# Minibinder design against an Acidimicrobiales shikimate kinase

Target, shikimate kinase from Acidimicrobiales: MKENIVLTGFMGTGKSVVGRKLSDLLHMDFLDTDEEIEKQHGPIEEIFRIHGEQFFRECEKEISQRLSNYANTVIATGGGLMINKQNADLLSSSGRVFCLNASLEEIINRLDRSEGISVRPLLHSEDKLSTMKALLEERKMYYEKFEQVLTDGKSATVVAEEIYNRINNDDI

Starting binder: QRRIRRAIERLEDAFFEFRDFFIDLLRFASSNGNGSDGESLGQAIRDEFQSFRERFERRFERILEEAQ

Predicted starting complex, target first:
Amino acid sequence: MKENIVLTGFMGTGKSVVGRKLSDLLHMDFLDTDEEIEKQHGPIEEIFRIHGEQFFRECEKEISQRLSNYANTVIATGGGLMINKQNADLLSSSGRVFCLNASLEEIINRLDRSEGISVRPLLHSEDKLSTMKALLEERKMYYEKFEQVLTDGKSATVVAEEIYNRINNDDI
Amino acid sequence: QRRIRRAIERLEDAFFEFRDFFIDLLRFASSNGNGSDGESLGQAIRDEFQSFRERFERRFERILEEAQ
């Protein structure tokens, strides 16, 4: 029975893309926690509007508890899910955790280049950029304890192969 | 057919990255908003998230229609 592989990290680091590629390399199942929540409860922005943030946090707790009992699964975790200590402890106990890391510049470049879909309405001011910087700094303390994988200048395929090699070379 | 599959994959990858981004922004707005400013920021993020999802769905449908 193989333990799980858990991917966490800042937004824009490619957790789901890398996770899917990694699961193919490892011949493991793949799940994205936000996708699973949406399958069960509908669009996340509607969850926040109708039921509020606390309900969404309970959904994150429920999926974390459930997935911690899985095996042989690559789990991509939603933005900020792992800052909750209980969620982090549950998923860390189920397998090896990797934190995908990227510079703010790289994150912005990735978000601006996606398939004709833009976040410029959200990033149209220096106050929004300052907010992103503050968010990344706040998250650093929660993420620094996990094994780091730097993604700057790397394709999702290269990142997935790097993680694959770490897993196999460590004979875990 | 392979080109269509890759276009869909890239679009879905972008959607997952932006969804992740919106969720973390919503969490941040809740933690740092006070009173009407926090609620106003949260509402703006939810509206943009919904608009983004609608644009993603339209783009996805167009790719599938072009494959027909």
């Amino acid at each position: 029975m193989k333990e799980n592989i858990v991917l966490t990290g800042f937004m824009g680091t490619g957790k789901s893309v890398v996770g899917r590629k990694l699961s193919d390399l490892l011949h493991m199942d793949f799940l994205d926690t936000d996708e699973e929540i949406e399958k069960q409860h509908g669009p996340i922005e509607e969850i926040f509007r109708i039921h509020g943030e606390q309900f969404f946090r309970e959904c994150e707790k429920e999926i974390s508890q459930r997935l911690s009992n899985y095996a042989n699964t690559v789990i991509a975790t939603g933005g900020g899910l792992m800052i909750n200590k209980q969620n982090a402890d549950l998923l860390s106990s189920s397998g090896r955790v990797f934190c995908l890391n990227a510079s703010l510049e790289e994150i912005i470049n990735r978000l601006d280049r996606s398939e004709g879909i833009s976040v410029r309405p959200l990033l149209h001011s220096e106050d929004k950029l300052s907010t992103m910087k503050a968010l990344l700094e706040e998250r650093k303390m929660y993420y620094e304890k996990f094994e780091q994988v730097l993604t700057d200048g790397k394709s999702a395929t290269v990142v997935a192969e790097e993680i694959y090699n770490r897993i196999n070379n460590d004979d875990i | 057919q392979r080109r269509i599959r890759r276009a869909i994959e890239r679009l879905e990858d972008a959607f997952f990255e932006f969804r992740d981004f919106f969720i973390d922004l919503l969490r941040f707005a809740s933690s740092n908003g006070n009173g009407s400013d926090g609620e106003s920021l949260g509402q703006a993020i939810r509206d943009e998230f919904q608009s983004f999802r609608e644009r993603f769905e339209r783009r996805f449908e167009r790719i599938l229609e072009e494959a027909q």

All structures and binding changes here were computed from predicted interfaces, not measured.

## Helix 1 and the target's glycine-rich loops

The first mutant changed F to E at position 21 and R to E at position 27. Binder F21 had packed against target M11, L111, V119, L122 and M132, while R27 paired with target E60. The binder was predicted to hold on far more loosely than the starting design, which remained the incumbent. No reliable complex emerged, plausibly because a carboxylate would be costly to bury in F21's nonpolar pocket.

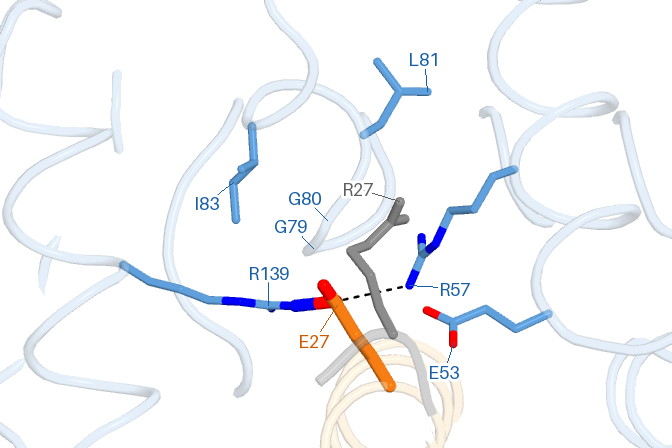
R to E at position 27 near target R57, G79 and R139, with the old side chain gray, the new one orange and target residues blue. These views use one predicted model apiece and draw its polar contacts as dashes; the text follows the consensus of the predictions, so the two can differ.

Next came D to Y at position 13 and R to W at position 53, removing salt bridges to target R20 and to target E38 and E45, respectively. Predicted affinity sank far below the incumbent's. The binder could not be placed with confidence; neither aromatic ring could supply the missing charge, which may explain the loss.

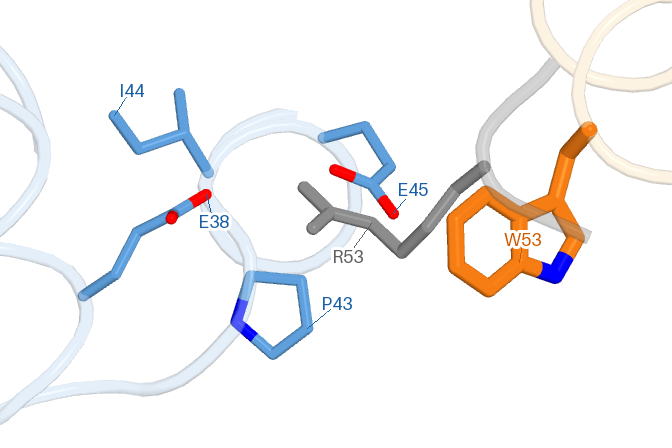
R to W at position 53, beside target E38, P43, I44 and E45.

L to H at position 11 accompanied D to E at position 20. The leucine had touched target I117, and the aspartate bound target K15 and the G79 backbone. The pair appeared to leave modelled affinity lower. E20 kept those polar contacts, but H11 found no stable partner and binder E17 stopped packing on target G14. The longer acid may have nudged the helix, though the lost leucine could also be responsible.

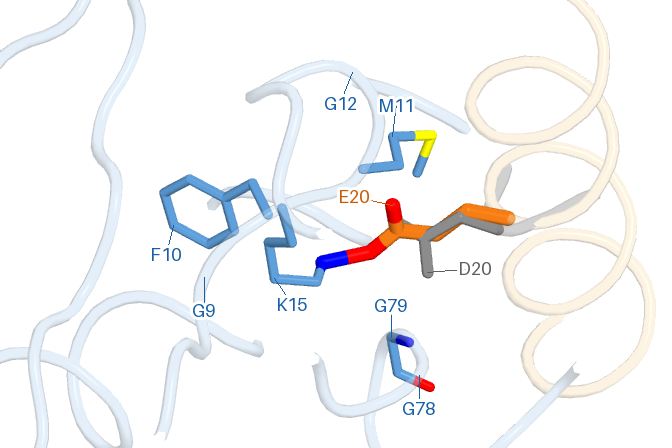
D to E at position 20, beside target M11, K15 and G79.

Another mutant combined E to R at position 17, which had hydrogen-bonded to the target's G12 and G14 backbone, with I to L at position 23, which had touched target D34, I44 and F56. It was predicted to associate much less readily. R17 kept the G12 bond but approached the like-charged target R110, and L23 retained only I44. Glycine-rich loops often cradle anions, so arginine probably suited this one poorly.

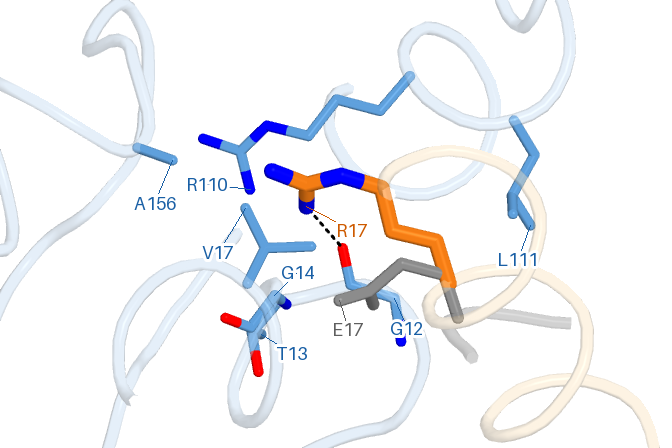
E to R at position 17, beside target G12, G14 and R110.

## The surface around target I44 and F48

On helix 2, F to V at position 49 joined Q to W at position 50. The phenylalanine had rested on target I44 and E45, while the glutamine only grazed E45 and E46. The modelled grip was far looser than the incumbent's, with no dependable binding arrangement. Valine may have been too short, or tryptophan too bulky.

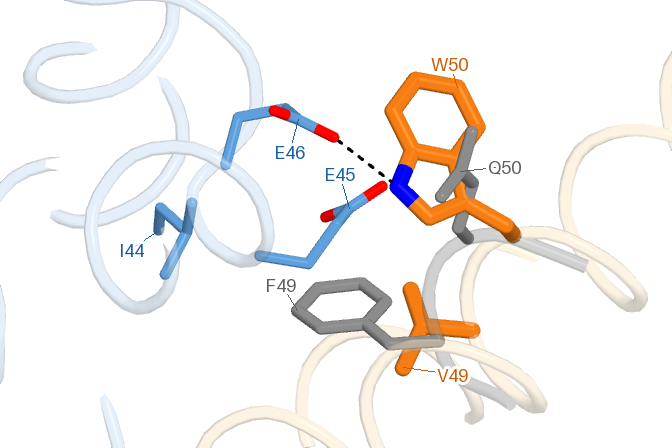
F to V at position 49 and Q to W at position 50, beside target I44, E45 and E46.

D to L at position 20 removed the partner of target K15, and R to L at position 46 replaced a side chain lying on target F48 and R49. Computed affinity fell steeply, and the complex was left uncertain. Leaving K15 facing a hydrocarbon seemed the likelier cause, since leucine could still offer packing at position 46.

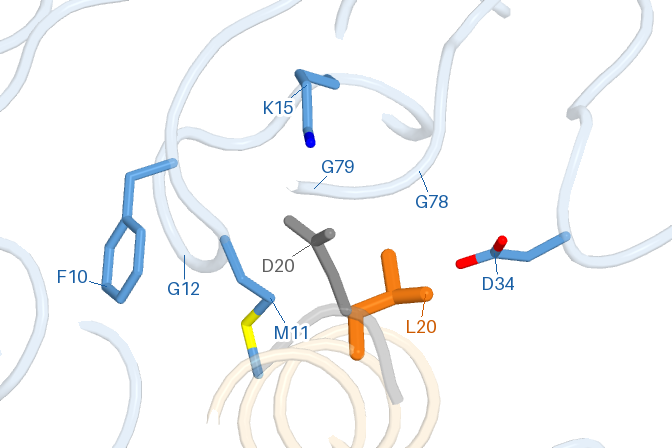
D to L at position 20, beside target M11, K15, D34 and G79.

R to Y at position 19 came with E to D at position 48. The arginine had bridged to target D32, E35 and E38, and the glutamate had touched target L122. These substitutions left predicted affinity much lower. No convincing structure resulted, perhaps because the acidic cluster had lost its counter-charge.

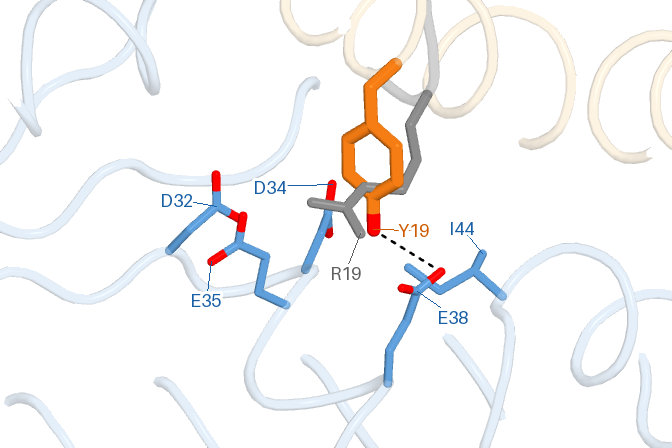
R to Y at position 19, beside target D32, D34, E35 and E38.

The next mutant carried R to F at position 46, previously against target F48 and R49, and F to Y at position 49, previously against target I44 and E45. It was expected to bind far less readily. F46 kept its neighbours and added E45, but Y49 lost I44, and binder R19 slipped from target E35 and E38 toward D34. The new rings may have shifted the binder's seating.

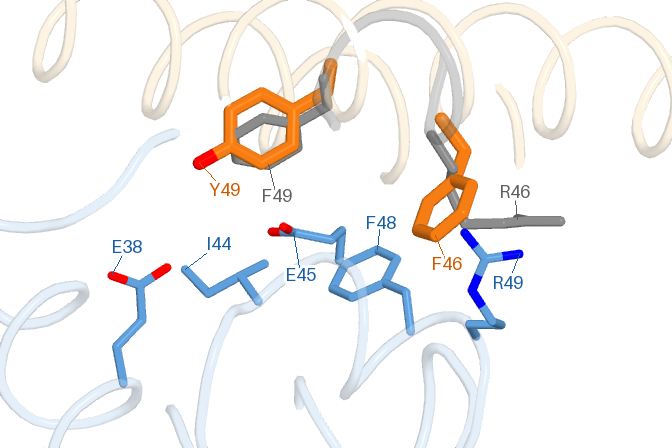
R to F at position 46 and F to Y at position 49, beside target I44, E45, F48 and R49.

F to L at position 22 and L to Y at position 26 altered the residues packing on target L122 and F48, respectively. The binder was predicted to hold on much more weakly. Its placement was too uncertain to show whether the smaller or the larger side chain caused the trouble.

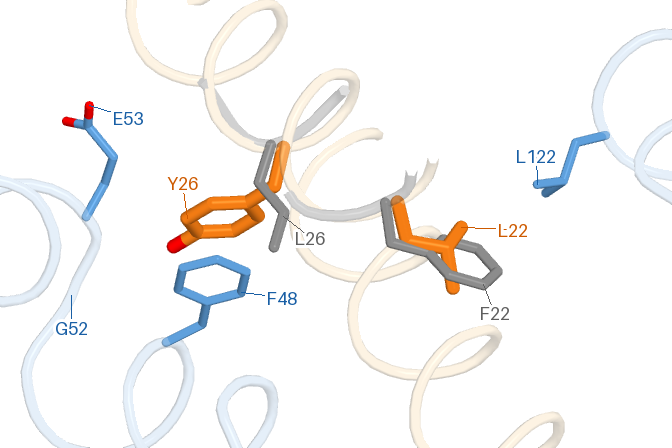
F to L at position 22 and L to Y at position 26, beside target F48, E53 and L122.

R to E at position 27 returned, now with R to K at position 53. R27 had paired with target E60 despite nearby R57 and R139, and R53 had spanned target E38 and E45. Modelled affinity dropped below the incumbent's. E27 gained a salt bridge to R139 but faced E60's like charge, while K53 held only E45. This milder loss suggested that the change at position 21 had contributed heavily to the first mutant's result.

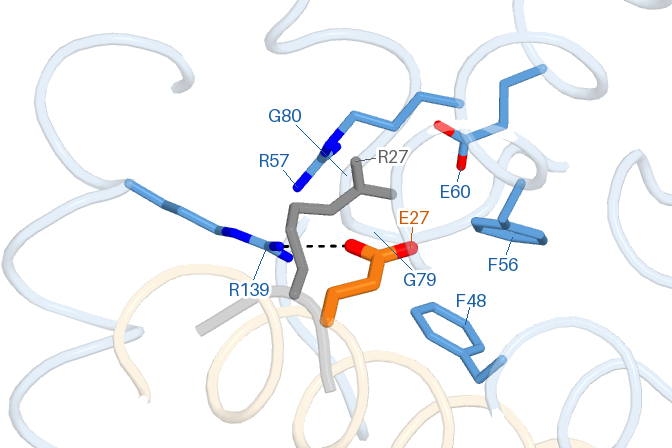
R to E at position 27, beside target F48, F56, E60 and R139.

## The charged contacts

D to I at position 13 and D to Q at position 20 neutralized the partners of target R20 and K15. Predicted affinity ended up far lower, without a trustworthy complex. Glutamine can still hydrogen-bond, so the missing charges were a plausible explanation.

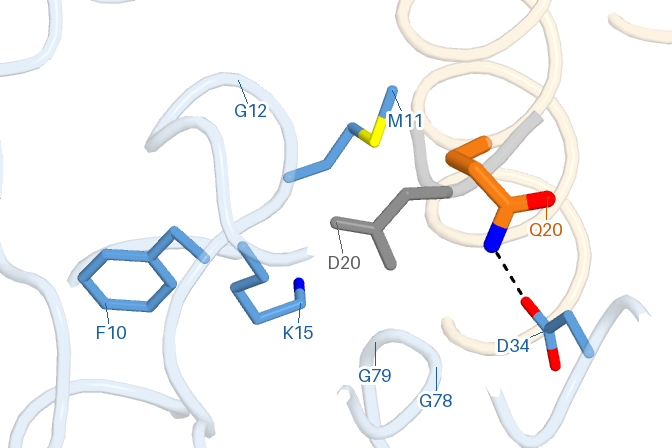
D to Q at position 20, beside target M11, K15 and G79.

R to E at position 19, facing target D32, E35 and E38, was paired with R to Y at position 46, facing target F48 and R49. The mutant was computed to associate much less readily, and no clear binding mode appeared. An acid among acids probably brought repulsion.

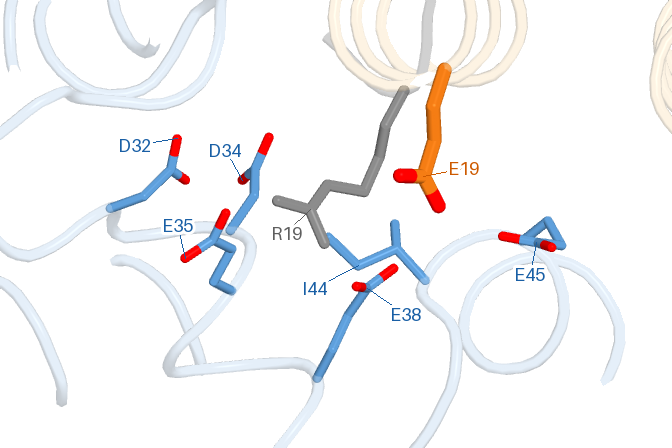
R to E at position 19, beside target D32, D34, E35 and E38.

R to D at position 19 and R to I at position 53 replaced both arginines serving the acidic surface from target D32 to E45. The predicted hold was again far weaker, and the binder's position unresolved. This fitted a need for positive charge there.

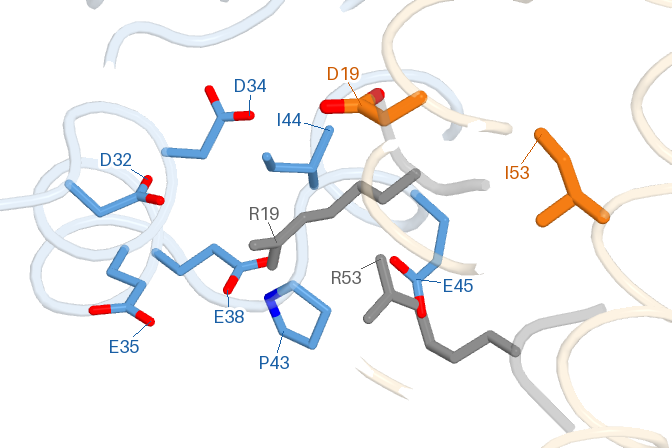
R to D at position 19 and R to I at position 53, beside target D32, E35, E38 and E45.

## Nonpolar contacts and the rim

F to A at position 16 and F to V at position 52 trimmed rings that had touched target S16 and I117, respectively. Predicted affinity rose, and this mutant became the incumbent. A16 only brushed target S16 and D32, while V52 retained I117. Binder F21, R46 and R55 gained packing on target L123, E45 and I117, respectively, although binder R19 lost its E35 salt bridge. Less bulk may have let the helices settle better.

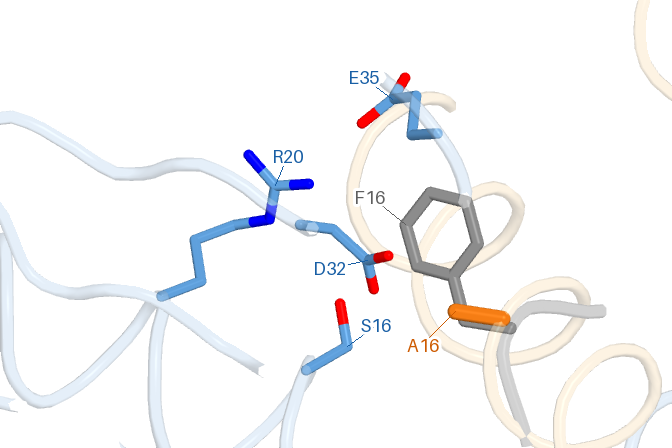
F to A at position 16, beside target S16, R20, D32 and E35.

On that background came F to E at position 18 and I to T at position 23. F18 had packed on target L111, S114, I117 and V119, and I23 on target D34, I44 and F56. Modelled affinity went higher, and both substitutions joined the incumbent. E18 scarcely reached I117 and V119, and T23 kept only F56. Threonine may suit the neighbourhood of D34, but the reduced contacts did not explain the gain.

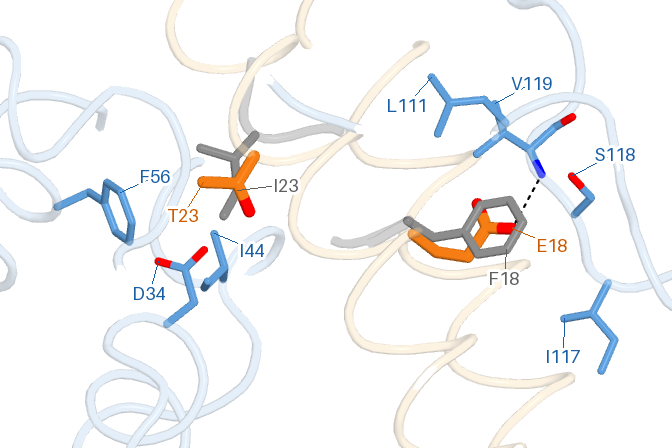
F to E at position 18 and I to T at position 23, beside target D34, F56, I117 and V119.

F to Y at position 28, on target T131, A134 and L135, accompanied S to R at position 31, hydrogen-bonded to target E53. The mutant was predicted to bind about as readily as the incumbent and was not kept. Y28 preserved the packing, while R31 traded E53 for a salt bridge to target E138, perhaps an even exchange.

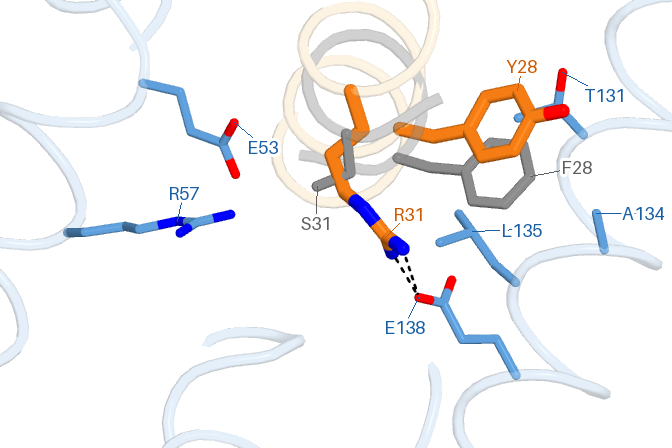
F to Y at position 28 and S to R at position 31, beside target E53, T131, L135 and E138.

R to L at position 46, on target E45, F48 and R49, came with R to K at position 55, at the edge of target I117 and S118. The modelled hold stayed about as tight, so the incumbent stood. L46 kept the packing, and K55 touched I117 and bonded to the S118 backbone, but binder R59 lost its salt bridge to target E115. Leucine's tolerance here pointed to position 20 as the problem in the earlier double-leucine mutant.

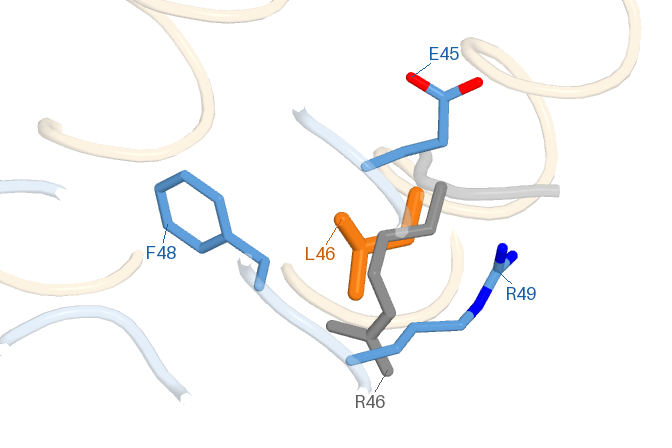
R to L at position 46, beside target E45, F48 and R49.

## What the target wants

The best design carried A16, E18, T23 and V52. It had a confidently modelled interface and was predicted to bind far better than the start.

Final binder: QRRIRRAIERLEDAFAEERDFFTDLLRFASSNGNGSDGESLGQAIRDEFQSVRERFERRFERILEEAQ

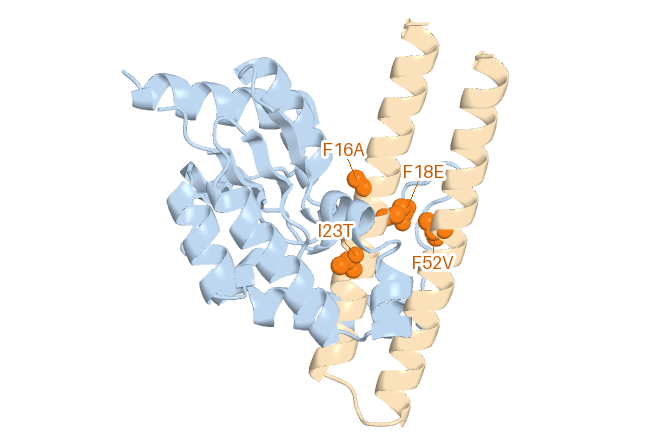
The final complex, with the target pale blue, the binder pale orange and side chains that differ from the start as orange spheres.

Because substitutions came in pairs, lessons about single positions remain inferences. The predictions favored acids on the binder: D13 for target R20, E17 for the G14 backbone, D20 for K15, and the untested D24 for R139. They also favored arginines at 19 and 53 for the target's acidic surface, and at 27 for E60.

Nonpolar support came from binder F21 on target M11 and L111, L26 on F48, F49 on I44, and an aromatic ring at 28 on L135. Smaller side chains at 16 and 52 were favored together, as were polar ones at 18 and 23, while positions 31, 46 and 55 tolerated some variation. The predictions argued against neutralizing or reversing the charged anchors, burying an acid at 21, or assuming that more bulk means tighter binding.